Shaping a minibinder for a Bacillota oxidase-domain protein

This site poses a problem of mixed chemistry. Nonpolar side chains and exposed backbone lie beside loops bearing both positive and negative charges, and a binder has to compensate for the water it strips from any polar group it covers. The target is a pyridoxamine 5'-phosphate oxidase N-terminal domain-containing protein from Bacillota.

Target sequence: MKKVLEVLGSVDVFYLATSVDGKPNVRPFDVHTDFEGKVYLVTKKQKNVYKELKENPYVAVARATGHGYFRIYGQLIEDDRREAREKMYNDNVELCKGKYEVDDETTAVFYFKDATLNLMEHGKDPIVIKF

The starting minibinder, 94 residues long: SVRARVLDLEIVLAHLQALVAGLTPEDSDLPDFQRIVRRNAVGAAQRIARDGRRSGELTPDLARRLARVEAEGRELLATLARLAAEQERERRHH

Backbone model:
């Protein structure tokens, strides 16, 4: 878990892919946190990505960097508890304020389930972490 | 290092340019792209430049590259603004 958070925290933006009925979609994401030993992302219930995740939780993340790349494969599962939304907000106040409010009934958080991180850095052995 | 952050930001800009190029006025993600470009291209270039000046790591080459990222990020924002204006006109006809 510590290494996964280190990798996600080392970048300001990463790209989340979803698919529904064999049709893929991808968009940038920039906010994450950890809660109860899981990694969380945030979105709004009005977004296509929310509807896509509720229909098919299987996702991929990819991010190329100047020194390699990483990928994540797994599922994103909604956590409807106020405590999870509050943790996201409190860890990311500047990014969440005015956008991902805890009690606006439209903010949704999702955690990674059965996920695998693949980290490929130049000059280093590959790292594979399940979480 | 400031140099590594500049390289990473240039890669981010290229990715955002590719994603924005595929958008149409009908896309529901336009506000997210505006926010992300503003923060993660334009704002990021400004923050890295500030940090590099404070640390003494900002060479003339790095400063020039950051200014280029900022300018290209603003061009992406202009493109997104045109798409958002078109989206608003389409809503008024529906």
């Amino acid at each position: 878990m510590k290494k996964v958070l280190e990798v996600l925290g080392s970048v300001d933006v990463f790209y989340l892919a979803t698919s529904v009925d064999g049709k893929p979609n991808v968009r940038p994401f920039d906010v994450h946190t950890d809660f109860e030993g899981k990694v969380y992302l945030v979105t709004k219930k009005q977004k296509n990505v929310y509807k896509e995740l509720k229909e098919n939780p299987y996702v991929a993340v990819a991010r190329a960097t100047g020194h390699g790349y990483f990928r994540i494969y797994g599922q994103l599962i909604e956590d409807d508890r106020r405590e999870a939304r509050e943790k996201m907000y409190n860890d990311n106040v500047e990014l969440c304020k005015g956008k991902y409010e805890v009690d606006d009934e439209t903010t949704a958080v999702f955690y990674f389930k059965d996920a695998t991180l693949n980290l490929m850095e130049h000059g280093k052995d590959p790292i594979v972490i399940k979480f | 290092s400031v140099r590594a952050r500049v390289l990473d930001l240039e890669i981010v800009l290229a990715h955002l340019q590719a994603l924005v190029a595929g958008l149409t006025p009908e896309d529901s993600d336009l506000p997210d792209f505006q926010r992300i470009v503003r923060r993660n291209a334009v704002g990021a270039a400004q923050r890295i430049a500030r940090d590099g000046r404070r640390s003494g790591e900002l060479t003339p080459d790095l400063a020039r590259r950051l200014a280029r990222v900022e300018a290209e990020g603003r061009e992406l924002l202009a493109t997104l603004a045109r798409l958002a204006a078109e989206q608003e006109r389409e809503r008024r006809h529906h």

All structures and binding effects here come from computation, not measurement. Each candidate mutates the incumbent, the best binder so far, and is judged against it.

Problem: Leu19, in the binder's first helix, rests against target Tyr15 and Pro28. Briefly, what does tyrosine in place of Leu19 do to binding?

Solution: It impairs predicted binding, and no reliable bound structure emerges. The larger, more polar ring may not fit where leucine does.

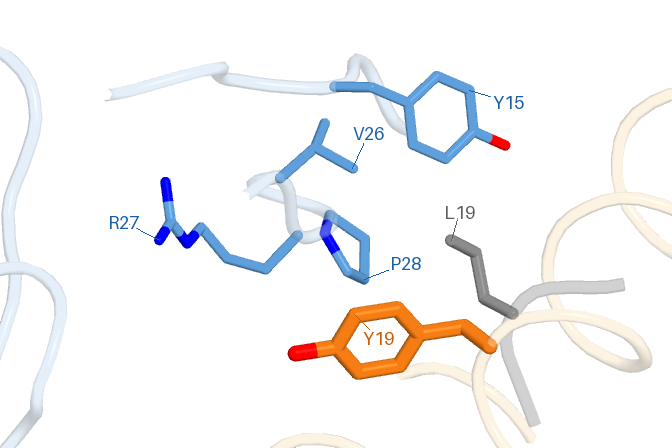
Tyrosine in place of Leu19 near target Tyr15 and Pro28, with the old side chain gray, the new one orange and target residues blue. These views use one predicted model apiece and draw its polar contacts as dashes; the text counts only contacts that most of the models share.

Problem: Asp29, in the second helix, only grazes target Lys47. Is lysine in place of Asp29 likely to reinforce the interaction?

Solution: No, it is predicted to undermine it, leaving the binder's placement uncertain. Target Lys47 and Arg27 probably repel the added positive charge.

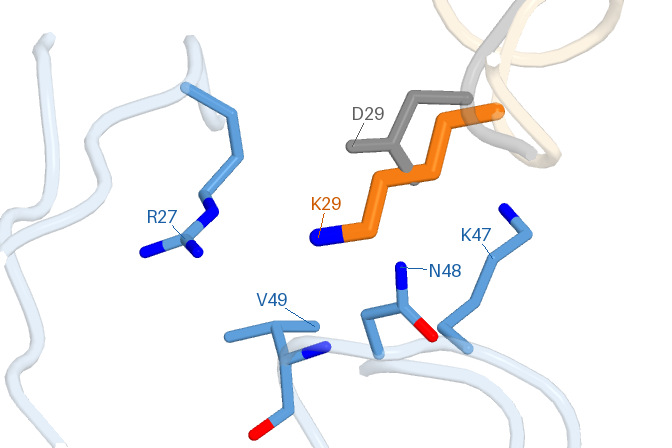
Lysine in place of Asp29, overlaid on the incumbent's pose near target Arg27 and Lys47.

Problem: Asp8, in the first helix, forms a salt bridge with target Arg63. True or false: glycine in place of Asp8 strengthens binding?

Solution: False; predicted binding gets weaker, with no dependable pose. Glycine cannot make the bridge, and its flexibility may also loosen the helix.

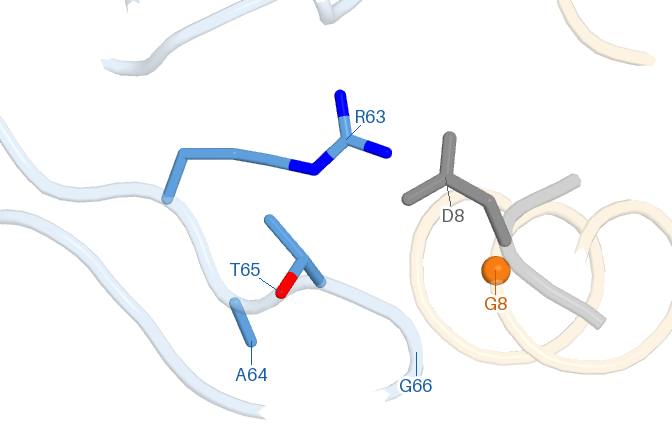
Glycine in place of Asp8, near target Arg63 and Gly66.

Problem: Leu7, in the first helix, lies against target Gly66. Does asparagine in place of Leu7 compromise binding?

Solution: No, predicted binding is intact, though the incumbent stays. Asn7 has no lasting contact, but binder Ser28 gains a hydrogen bond to the target's Asn48 backbone, and binder Asp29 and Phe33 engage target Arg27. These gains may offset the loss.

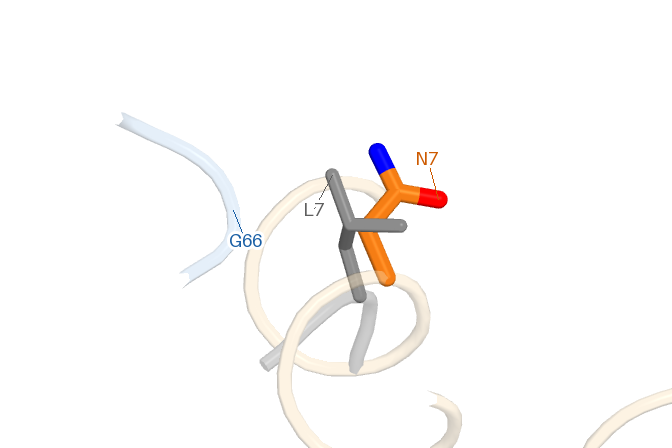
Asparagine in place of Leu7, near target Gly66.

Problem: Arg35, in the second helix, pairs with target Asp30, hydrogen-bonds to Tyr100 and presses against the similarly charged Lys99. Does glutamine in place of Arg35 make a better or a worse binder?

Solution: Neither; it is predicted to stay comparable, so arginine remains. Gln35 touches target Lys99 and hydrogen-bonds to it. Relief from repulsion plausibly balances the lost salt bridge.

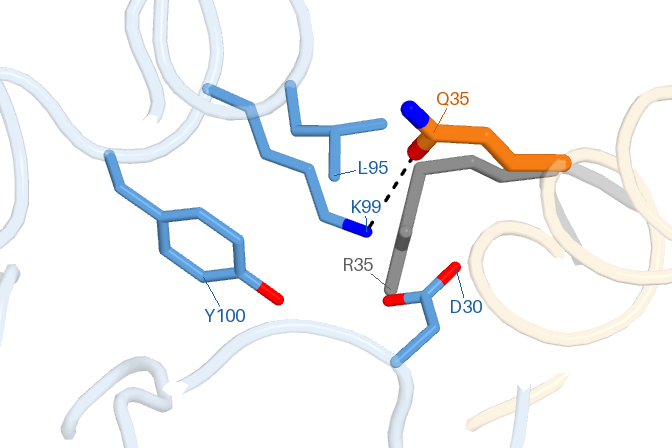
Glutamine in place of Arg35, near target Asp30, Lys99 and Tyr100.

Problem: Asp8 pairs with target Arg63, while Ile36, in the second helix, sits on target Pro28. What do phenylalanine in place of Asp8 and histidine in place of Ile36 do to binding?

Solution: They impair it in the prediction, and the complex is poorly defined. Losing a charge pair or putting a polar ring against proline could each be responsible.

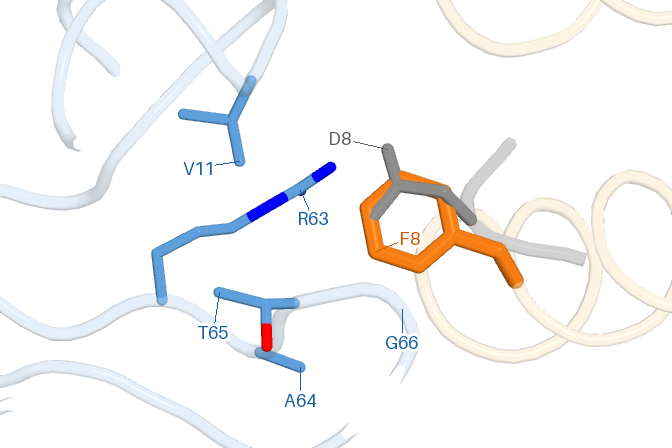
Phenylalanine in place of Asp8, near target Val11, Arg63 and Gly66.

Problem: Is the interaction likely to be reinforced by alanine in place of Asp8, the partner of target Arg63?

Solution: No, it is predicted to be undermined, with no trustworthy pose. Alanine suits helices, so the setback it shares with glycine points to the missing carboxylate more than to backbone flexibility.

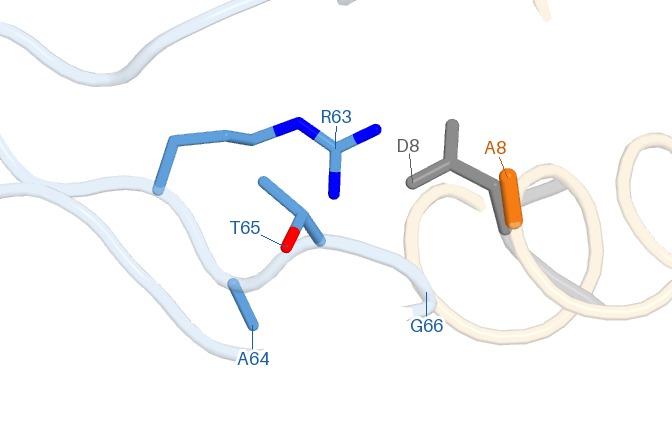
Alanine in place of Asp8, near target Arg63 and Gly66.

Problem: Arg35 meets target Asp30, Lys99 and Tyr100. True or false: phenylalanine in place of Arg35 strengthens binding?

Solution: False; computed binding weakens, and the binder cannot be placed with confidence. Unlike arginine or glutamine, phenylalanine offers no side-chain hydrogen bonds, which this charged patch probably needs.

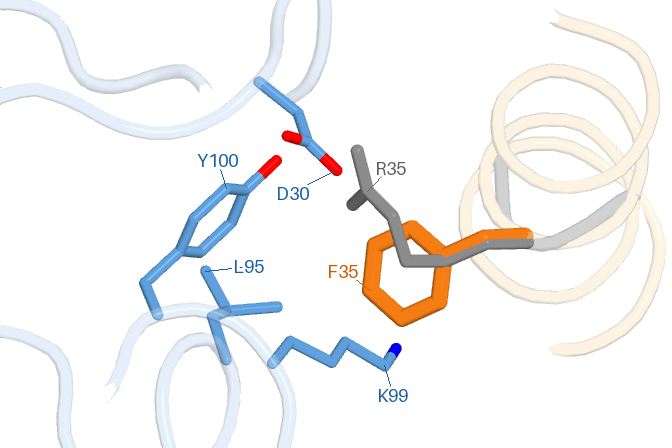
Phenylalanine in place of Arg35, overlaid on the incumbent's pose near target Asp30 and Lys99.

Problem: Ile11, in the first helix, nestles against target Ala64 and Thr65. Does aspartate in place of Ile11 compromise binding?

Solution: Yes, predicted binding is compromised, and no clear arrangement emerges. The likely cost is trading nonpolar packing for a partly buried charge.

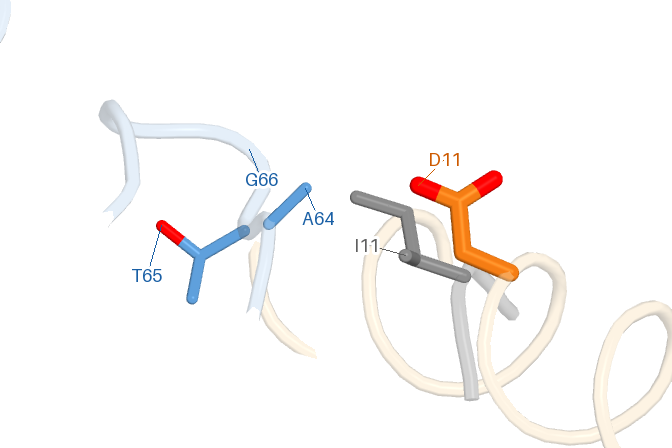
Aspartate in place of Ile11, near target Ala64 and Thr65.

Problem: Val12, in the first helix, touches target Val13. Would tyrosine in place of Val12 give a better or a worse binder?

Solution: A worse one, by prediction. There is no reliable structure to explain why, though burying tyrosine's hydroxyl without a partner is one possibility.

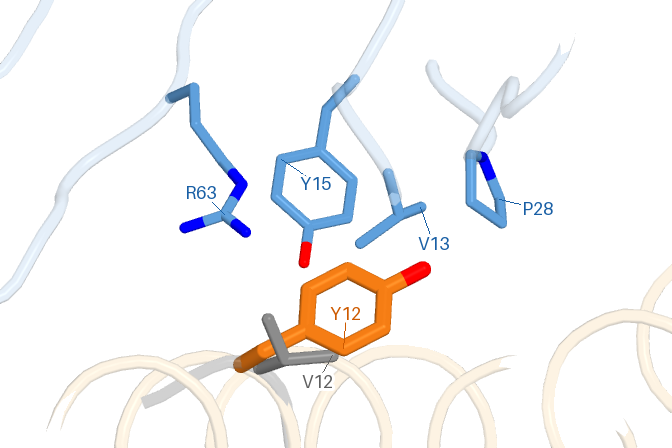
Tyrosine in place of Val12, overlaid on the incumbent's pose near target Val13, Tyr15 and Arg63.

Problem: Leu16, in the first helix, leans on target Pro28. In short, how does tryptophan in place of Leu16 affect binding?

Solution: It impairs modelled binding and leaves the pose in doubt. The double ring may be too bulky for the space beside the proline.

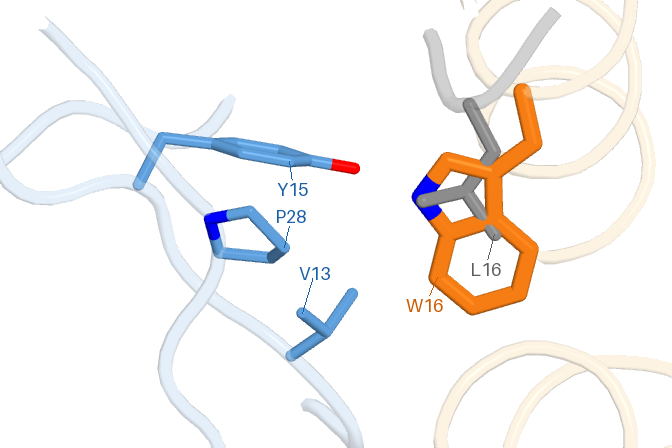
Tryptophan in place of Leu16, near target Val13, Tyr15 and Pro28.

Problem: On the first helix, Val12 contacts target Val13, and His15 contacts target Tyr15. Are phenylalanine in place of Val12 and glutamine in place of His15 likely to reinforce the interaction?

Solution: Yes, the predicted gain is large, and this candidate becomes the incumbent. Phe12 spreads across target Val13, Tyr15 and Arg63, while Gln15 hydrogen-bonds to target Tyr15 and the Ala64 backbone. Elsewhere, binder Ser28 bonds to the target's Asn48 backbone and binder Asp29 pairs with target Arg27, although binder Leu16 leaves target Pro28.

Broader packing and new hydrogen bonds probably work together, but neither mutation can be credited alone. The contrast with tyrosine at position 12 could reflect either the absent hydroxyl or the accompanying glutamine.

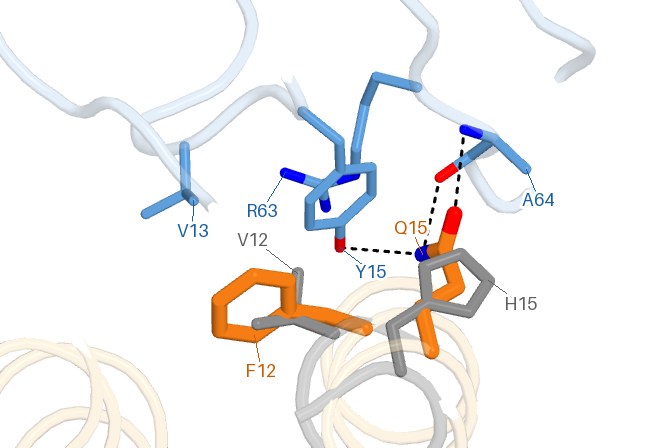
Phenylalanine in place of Val12 and glutamine in place of His15, near target Val13, Tyr15, Arg63 and Ala64.

Problem: Phe33, in the second helix, covers target Pro28. True or false: tyrosine in place of Phe33 strengthens binding?

Solution: True, predicted binding improves, and Tyr33 is carried forward. Its ring still covers the proline, while binder Gln15 loses its hydrogen bond to target Tyr15 in this structure. The contacts do not explain the gain.

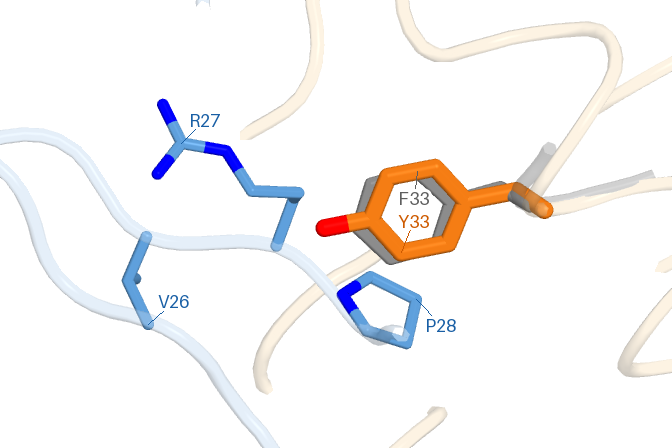
Tyrosine in place of Phe33, near target Val26, Arg27 and Pro28.

Problem: In the incumbent, Arg35 bridges to target Asp30 and lies against target Lys99. Does lysine in place of Arg35 compromise binding?

Solution: Yes, binding is predicted to suffer. Lys35 keeps the bridge and stays near the positive charge of target Lys99, but no longer packs there. Its concentrated charge may be harder to accommodate than arginine's diffuse charge or glutamine's neutral amide.

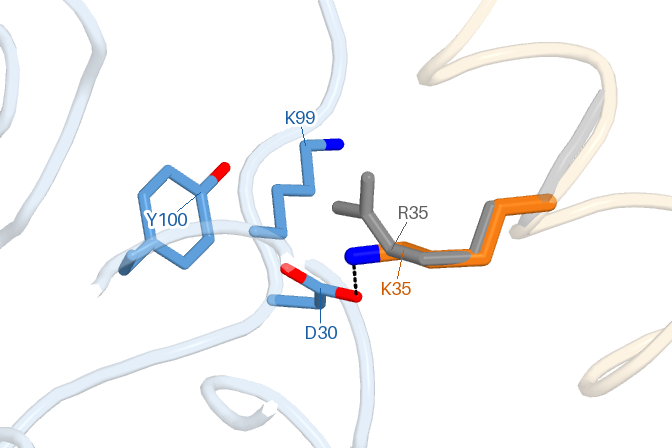
Lysine in place of Arg35, near target Asp30, Lys99 and Tyr100.

Problem: Ser28, in the loop between the first two helices, touches target Lys47 and hydrogen-bonds to the target's Asn48 backbone. Does aspartate in place of Ser28 make a better or a worse binder?

Solution: A better binder is predicted, and it becomes the incumbent. Asp28 keeps both contacts and adds packing against target Asn48 and a hydrogen bond to its side chain. Binder Gln15 also settles against target Ala64. A carboxylate probably suits this spot because it accepts hydrogen bonds beside a positive lysine.

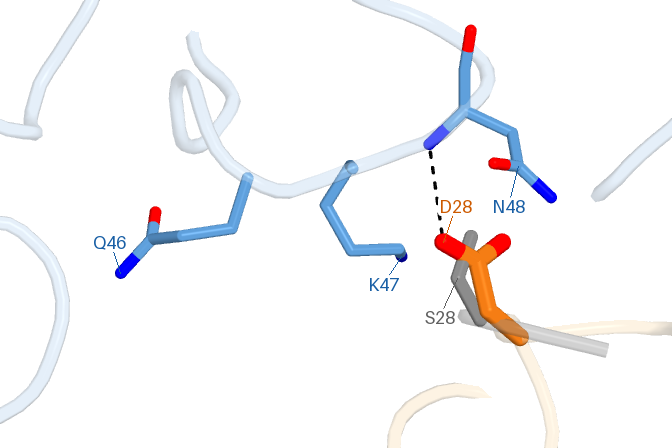
Aspartate in place of Ser28, near target Gln46, Lys47 and Asn48.

Problem: Leu7 touches target Gly66, and Asp32, in the second helix, forms salt bridges with target Lys47 and Lys99. What do phenylalanine in place of Leu7 and phenylalanine in place of Asp32 do to binding?

Solution: They impair computed binding. Phe7 still meets target Gly66, Phe32 lies along target Pro28, Phe29 and Asp30, and binder Arg35 gains a hydrogen bond to the target's Leu95 backbone. The lost salt bridges probably outweigh these additions, though Phe7 may share the blame.

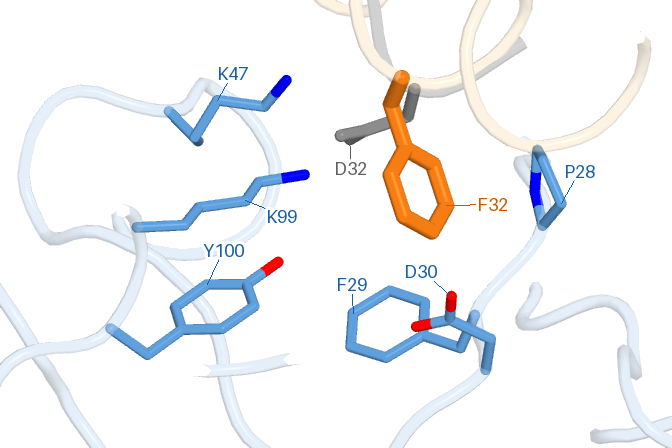
Phenylalanine in place of Asp32, near target Pro28, Phe29, Asp30, Lys47 and Lys99.

Problem: Asp32 links target Lys47 and Lys99, while Tyr33 rests on target Pro28. Are tyrosine in place of Asp32 and phenylalanine in place of Tyr33 likely to reinforce the interaction?

Solution: No, they are predicted to undermine it severely. Tyr32 contacts target Pro28, Phe29 and Asp30, hydrogen-bonding to the last, and Phe33 stays on the proline. Removing the charge between the lysines while undoing an earlier gain plausibly accounts for the drop.

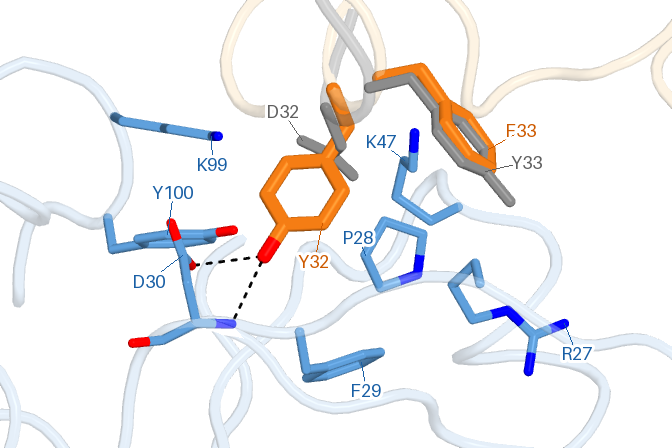
Tyrosine in place of Asp32 and phenylalanine in place of Tyr33, near target Pro28, Asp30, Lys47 and Lys99.

Problem: Ala41, in the second helix, makes no persistent contact with the target. True or false: valine in place of Ala41 strengthens binding?

Solution: False; predicted binding is essentially unchanged, and alanine stays. Valine finds no partner either, presumably because this position lies outside the interface.

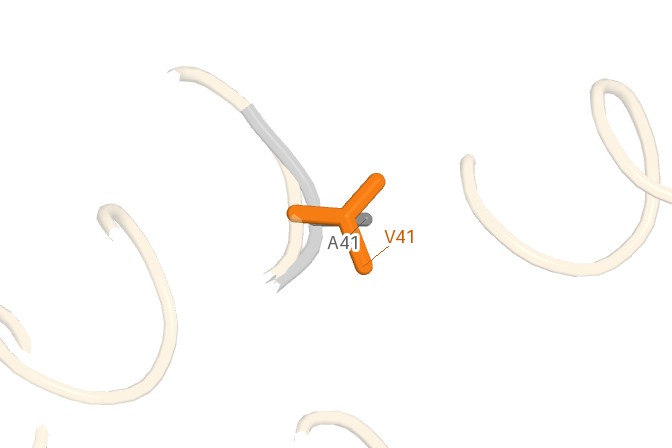
Valine in place of Ala41, with no target residue close enough to draw.

Problem: In the incumbent, Gln15 hydrogen-bonds to target Tyr15 and the Ala64 backbone, and Arg35 pairs with target Asp30 near Lys99. Do leucine in place of Gln15 and tyrosine in place of Arg35 compromise binding?

Solution: Yes, predicted binding falls sharply, and no convincing pose remains. Leucine cannot make glutamine's hydrogen bonds, and tyrosine puts a ring where phenylalanine fared poorly. Either or both may be responsible.

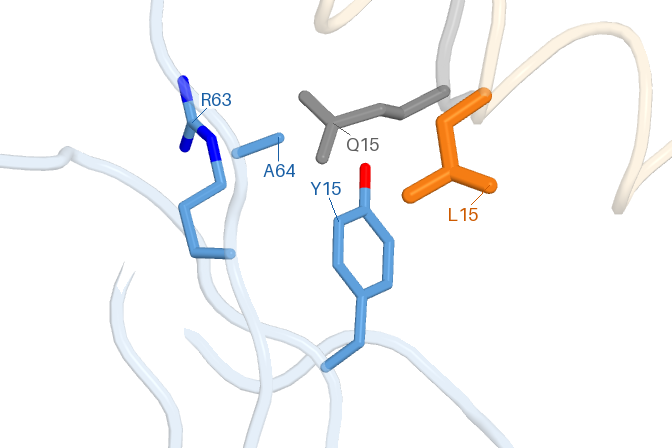
Leucine in place of Gln15, near target Tyr15, Arg63 and Ala64.

The best design overall carries phenylalanine in place of Val12, glutamine in place of His15, aspartate in place of Ser28 and tyrosine in place of Phe33. It is predicted to bind far better than the starting design, and its interface is modelled with confidence.

Final sequence: SVRARVLDLEIFLAQLQALVAGLTPEDDDLPDYQRIVRRNAVGAAQRIARDGRRSGELTPDLARRLARVEAEGRELLATLARLAAEQERERRHH

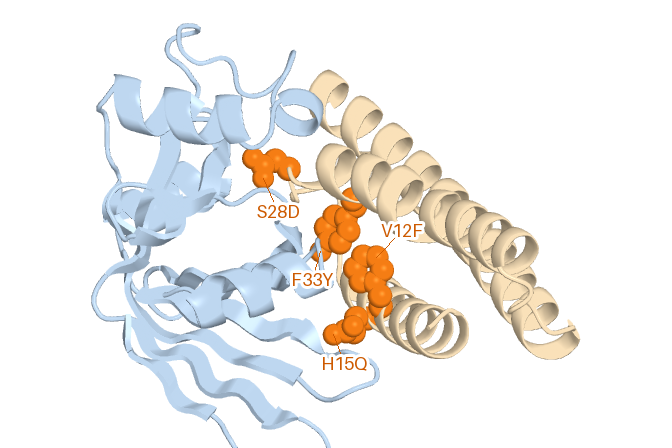
The whole final complex, with the target pale blue, the binder pale orange and side chains that differ from the start as orange spheres.

Along the binder's first helix, the predictions favor well-fitted nonpolar side chains beside a polar anchor. Ile11 meets target Ala64 and Thr65, and Leu19 meets target Tyr15. Phe12 and Gln15, favored as a pair, cover target Val13, Tyr15 and Arg63 and hydrogen-bond to the Ala64 backbone. Position 8 prefers aspartate, which starts out paired with target Arg63 and ends up bonded to the target's Gly66 backbone.

In the loop and second helix, they favor aspartates at binder positions 28, 29 and 32, facing the target's Arg27, Lys47, Asn48 and Lys99, with binder Tyr33 and Ile36 over target Pro28. Position 35 suits arginine, and glutamine is comparable in the starting design.

The predictions argue against a charge at binder position 11, lysine at 29 or 35, and bulky rings at 16, 19 or 35. Tyrosine alone at 12 also fares poorly, as do both candidates with a ring at 32, which suggests that extra packing is a poor trade for well-placed charge on this target.